Designing a minibinder for UPF0147 protein MMINT_16370

The starting design is a 93-residue minibinder that rests its first two helices against a helical face of its target, UPF0147 protein MMINT_16370.

Target sequence: MADNSNLKQIIDVLDQLADDTSVPRNIRRGANDAKDKLLKQDEALDVKAASAIFILDELANDPNIPLHGRTLIWNIISQLEMVK

Starting design: SPLPGETPEEREERLRQRLRDIEFFVSYVVREAVAYGPDIKEQLKSMIRRALKFMRIDPRVLFPFFLEELERVDPADRERALAIFEEIFRELQ

All structures and binding effects here are a prediction model's estimates, presumably sensible but never measured.

On binder helix 1, D21, F24, F25 and Y28 cover target L67, H68, T71, W74 and N75. Helix 2 gathers M47, R50, A51 and F54 around target W74, while E42, Q43 and S46 meet target S78, E81 and M82. Below, residues belong to the binder unless marked as the target's.

What happens when Y28N, Q43F and F54W are made together?

Result: A large predicted loss. Y28 originally hydrogen-bonds to target N75, Q43 touches target S78, and F54 lies against target R70 and W74. The variant cannot be placed reliably, so no single change can be blamed.

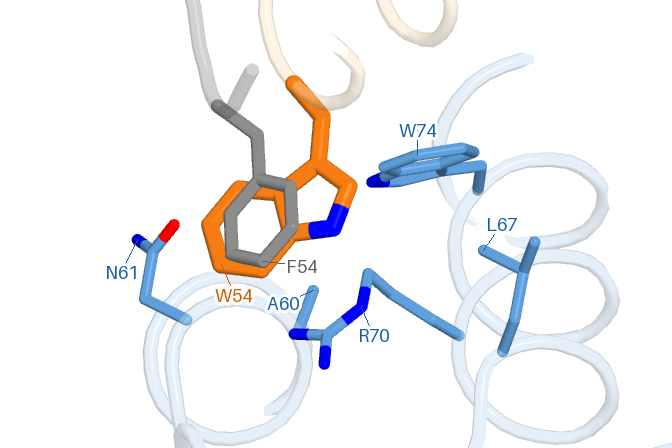
F54W beside target A60, N61, L67, R70 and W74, with the old side chain gray, the new one orange and target residues blue. Throughout, dashed lines are the polar contacts of just the one model drawn; the description keeps to bonds found in a majority of the models.

How does Y28V fare?

Result: Computed binding goes down. Valine still touches target T71 and N75 but cannot make tyrosine's hydrogen bond, which may explain the drop. Elsewhere, E32 gains a hydrogen bond to target Q79, while helix 2 gives up contacts with target E81 and M82.

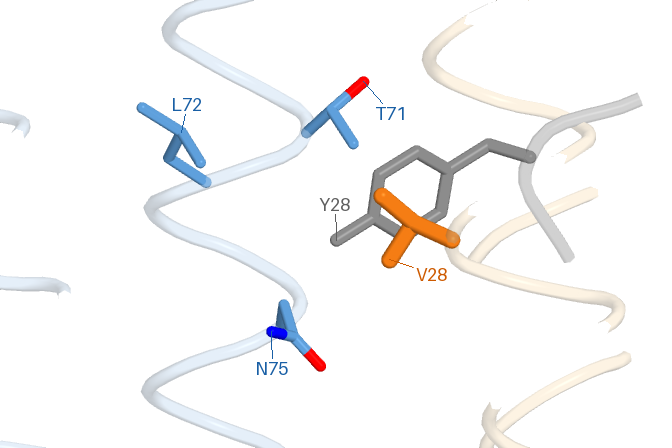
Y28V with target T71, L72 and N75.

What does M47E do on helix 2?

Result: It is computed to be strongly unfavorable, leaving the binder's placement uncertain. Methionine sits against target W74 and N75, where burying a negative charge is probably costly.

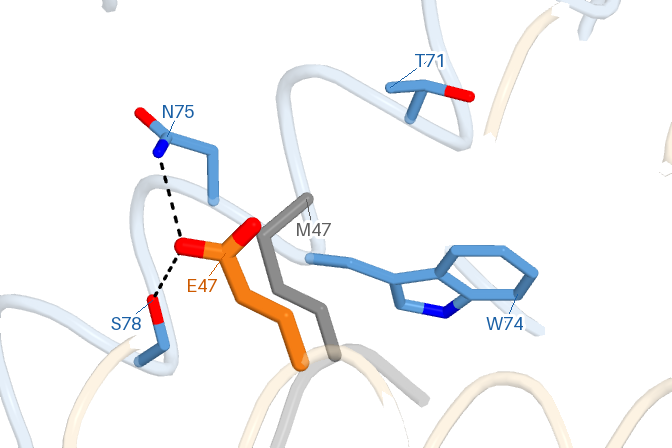
M47E with target T71, W74, N75 and S78.

What about a flexible side chain on helix 1, Y28M?

Result: Computed binding falls steeply, and no dependable complex emerges. Methionine has neither ring nor hydroxyl, so it plausibly cannot reproduce tyrosine's fit against target T71 and N75.

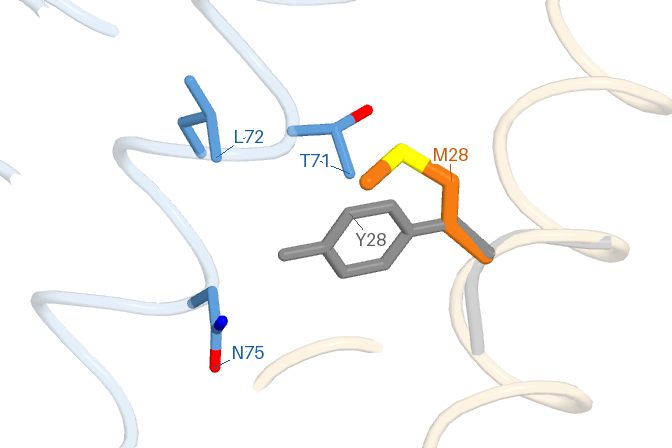
Y28M, laid onto the earlier design's pose, with target T71, L72 and N75.

How do D39P, S46M and F54Y act together?

Result: The predicted loss is large. Beforehand, loop residue D39 grazes target M1, S46 hydrogen-bonds to target E81, and F54 meets target R70 and W74. The new contacts are uncertain; a stiffer loop, the missing serine hydroxyl or the bulkier tyrosine could each contribute.

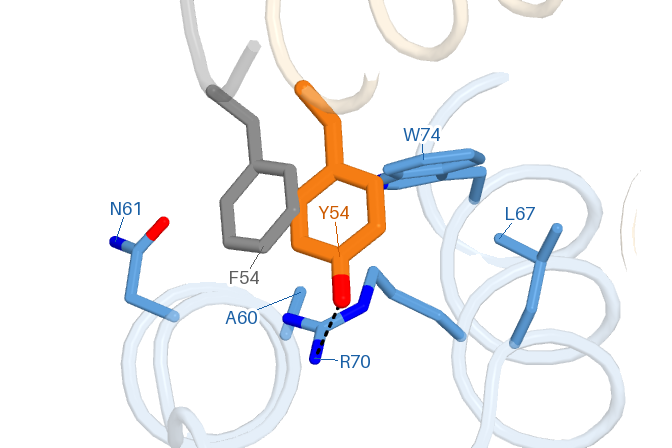
F54Y with target A60, N61, L67, R70 and W74.

What follows from reversing a charge on helix 2 with E42R?

Result: A predicted gain, making this the best design so far, and R42 is carried forward. Both side chains rest on target M82, so the contacts do not explain the improvement.

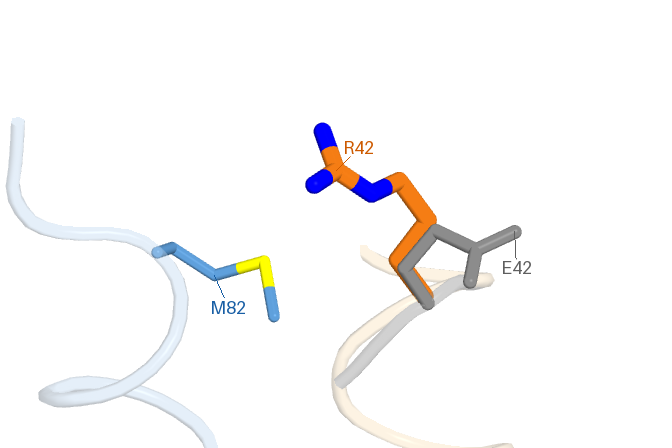
E42R with target M82.

What is the effect of F24S on helix 1?

Result: It is computed to be unfavorable. Phenylalanine spans target L67, H68 and T71, whereas serine makes no lasting contact. New packing of F25 on target T71 and M55 on target L67 apparently fails to compensate.

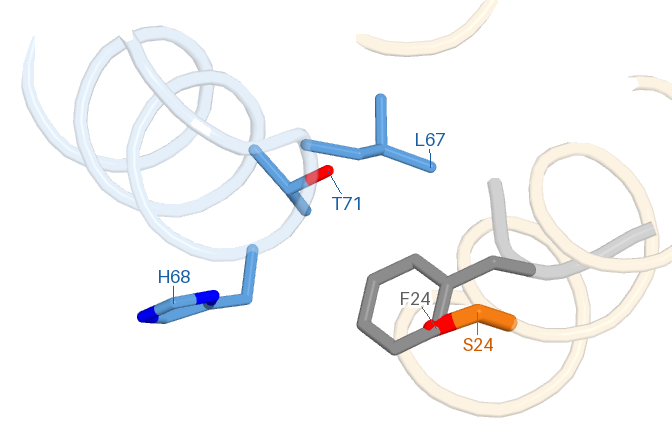
F24S with target L67, H68 and T71.

Where do F25N, Q43L and M47T lead?

Result: Computed binding goes down sharply, with no trustworthy arrangement of the two chains. F25 and M47 ordinarily touch target W74, and Q43 meets target S78, Q79 and M82. Smaller polar residues may cover the tryptophan poorly, though the three effects cannot be separated.

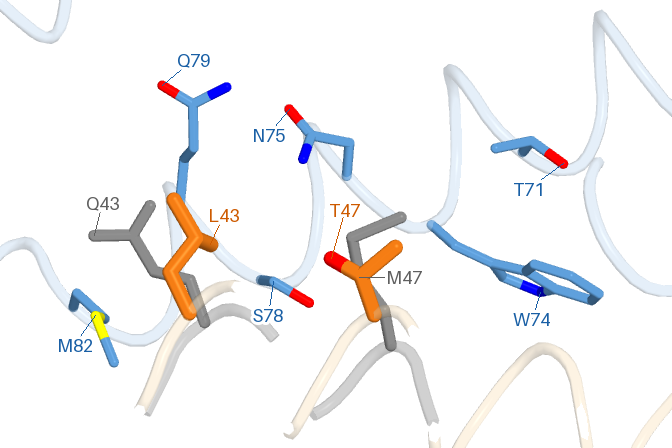
Q43L and M47T with target T71, W74, N75, S78, Q79 and M82.

What if F24L, E32D and M47L are combined?

Result: The set is computed to be highly unfavorable, and its geometry is unresolved. Before the changes, F24 covers target L67, H68 and T71, E32 only brushes target N75, and M47 meets target W74 and N75. Each change keeps its broad chemical class, which suggests that shape matters too.

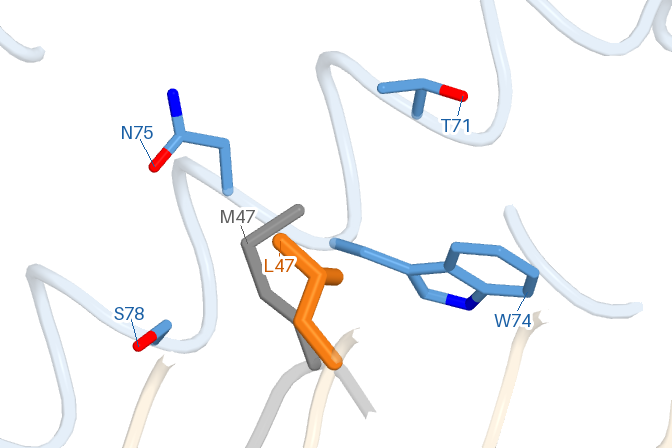
M47L with target T71, W74, N75 and S78.

What does adding a hydroxyl with F24Y do?

Result: Computed binding goes up, and Y24 joins R42 in the best design so far. The ring still covers target L67, H68 and T71. No new hydrogen bond appears, so the source of the gain is unclear.

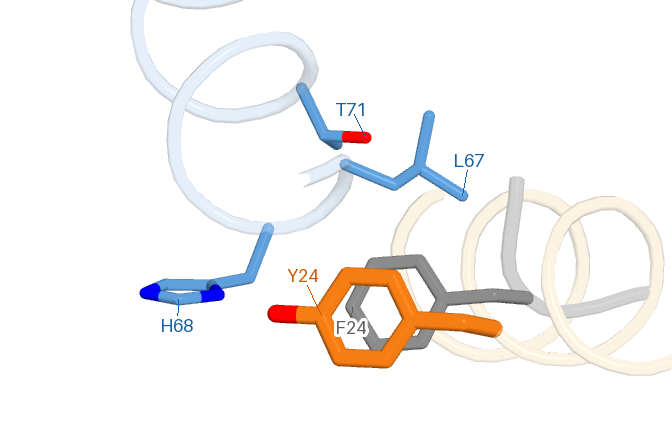
F24Y with target L67, H68 and T71.

How does the neighboring change F25L turn out?

Result: A predicted loss. Leucine keeps the contact with target W74, but perhaps fits the tryptophan less well than a broad aromatic ring does.

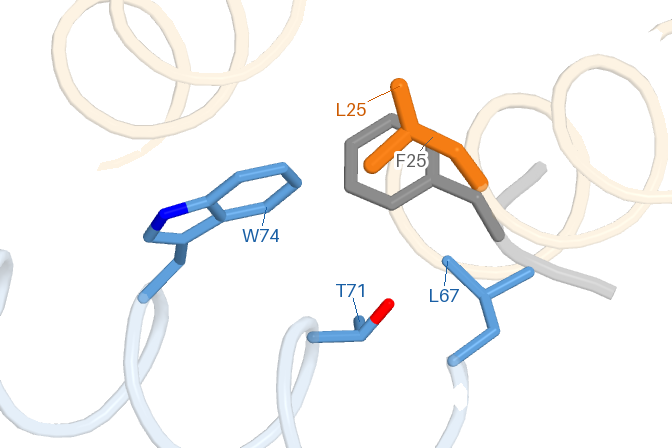
F25L with target L67, T71 and W74.

What comes of P8G, R20E and R60K?

Result: Computed binding is about level, and the changes are not kept. Positions 8 and 20 on helix 1 and 60 on helix 3 have no consistent contact with the target before or after.

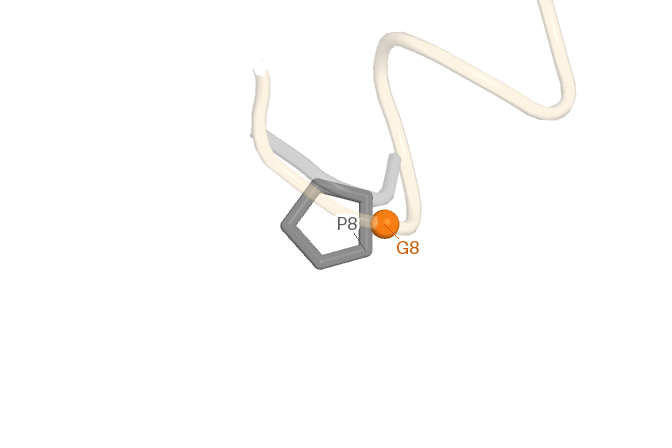
P8G, with no target residue near enough to draw.

What happens when R50K trades one positive side chain for another?

Result: Computed binding drops a long way. Arginine forms salt bridges to target D57 and E81 while lying against target W74 and I77. Lysine retains only target E81 and W74, probably because its single amine cannot span two acids as arginine's wide guanidinium group can.

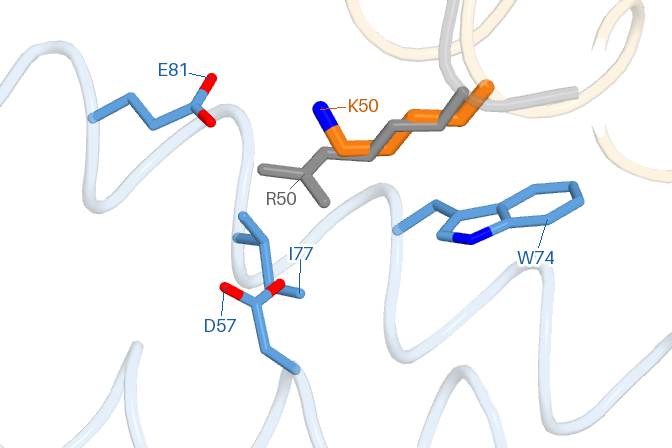
R50K with target D57, W74, I77 and E81.

And R20E by itself?

Result: It is computed to be roughly neutral and is not adopted here. Neither side chain engages the target steadily, which fits an indifference to charge.

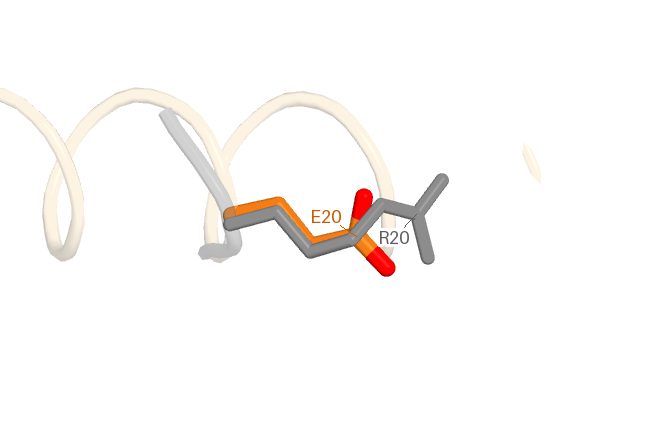
R20E, with no target residue near enough to draw.

How does Q43K play out on helix 2?

Result: A large predicted loss. Glutamine touches target S78 and M82; lysine keeps the first, leaves the second and hydrogen-bonds to target N75. M47 also loses its contact with target W74, so the lost packing may outweigh the new bond.

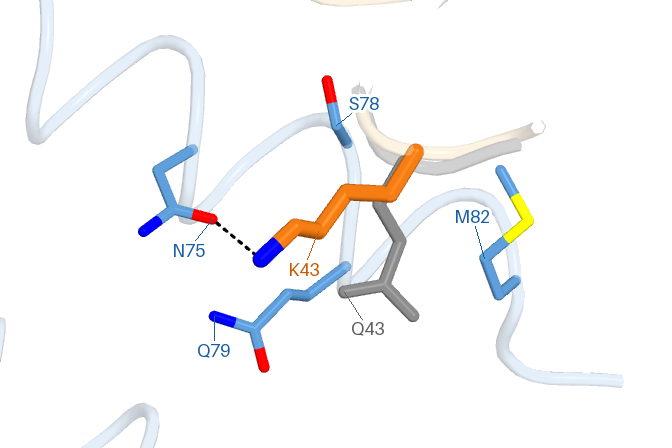
Q43K with target N75, S78, Q79 and M82.

What about placing an amide on helix 1 with Y28Q?

Result: The change is computed to be very unfavorable. Glutamine reaches target T71 but loses both the packing and the hydrogen bond with target N75. Tyrosine's rigid ring may be what holds a polar group in the needed place.

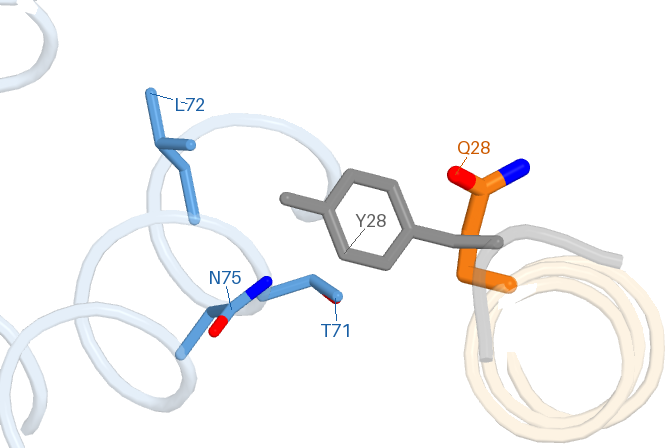
Y28Q with target T71, L72 and N75.

What do R20E, F54H and M55F do as a group?

Result: They are computed to be favorable, and all three are carried forward. On helix 2, histidine preserves the contacts with target R70 and W74, and F55 settles against target L67, which methionine only skims. E20 stays out of the interface, and Y24 loses touch with target T71. Since R20E alone is about neutral, the gain probably comes from position 54, 55 or both.

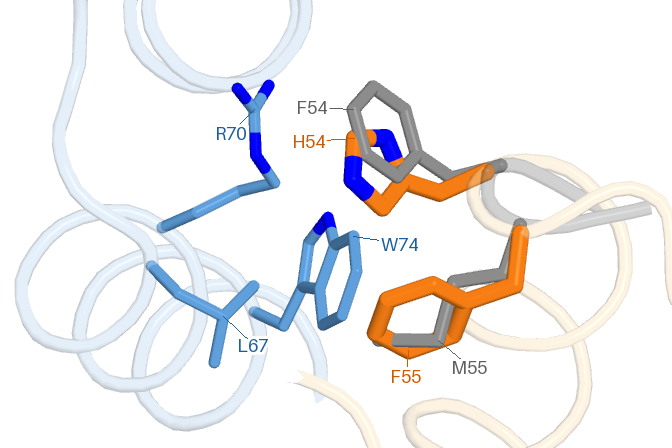
F54H and M55F with target L67, R70 and W74.

How does the design respond to R42Q, R50E and A51G?

Result: Computed binding goes down heavily. E50 still touches target W74 but loses both salt bridges, and likely repels target D57 and E81. Q42 hardly reaches target M82, G51 hardly reaches target W74, and M47 slips off that tryptophan. Each change's share is unknown.

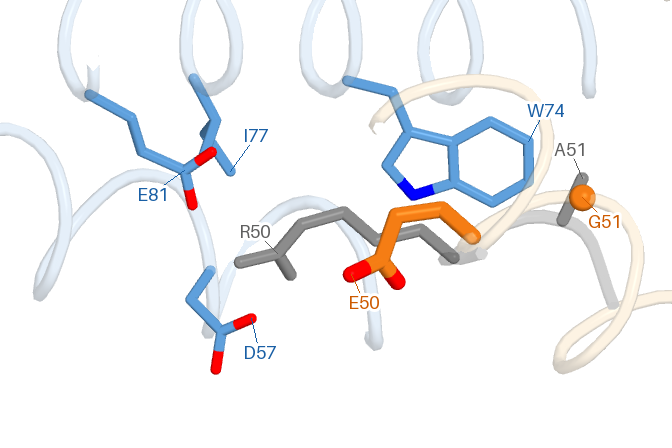
R50E and A51G with target D57, W74, I77 and E81.

The best design overall carries R20E, F24Y, E42R, F54H and M55F. Its predicted gain over the start is large, and its interface is modelled with confidence.

Final design: SPLPGETPEEREERLRQRLEDIEYFVSYVVREAVAYGPDIKRQLKSMIRRALKHFRIDPRVLFPFFLEELERVDPADRERALAIFEEIFRELQ

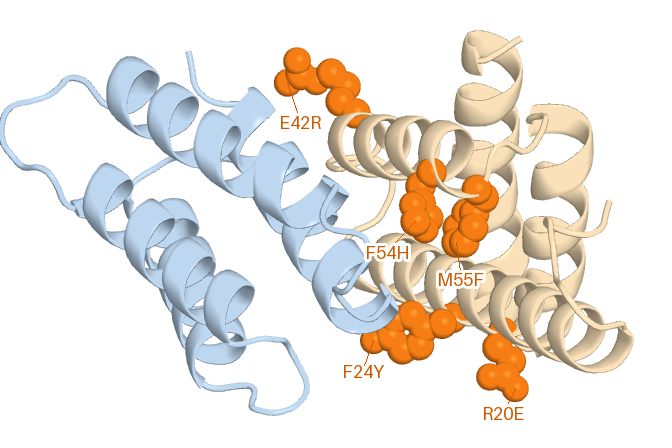
The final complex, with the target pale blue, the binder pale orange and side chains that differ from the start as orange spheres.

The predictions favor a binder that surrounds target W74 with phenylalanine at 25, methionine at 47, alanine at 51 and a ring such as histidine at 54. Arginine at 50 completes that cluster and bridges target D57 and E81. They also favor tyrosine at 28 to hydrogen-bond with target N75, tyrosine at 24 over target L67 and H68, and possibly phenylalanine at 55 alongside. Near target M82, arginine is preferred to glutamate at 42, and glutamine to lysine at 43.

The same predictions argue against removing the rings at 24, 25 or 28, putting a negative charge at 47, or replacing R50, even with lysine.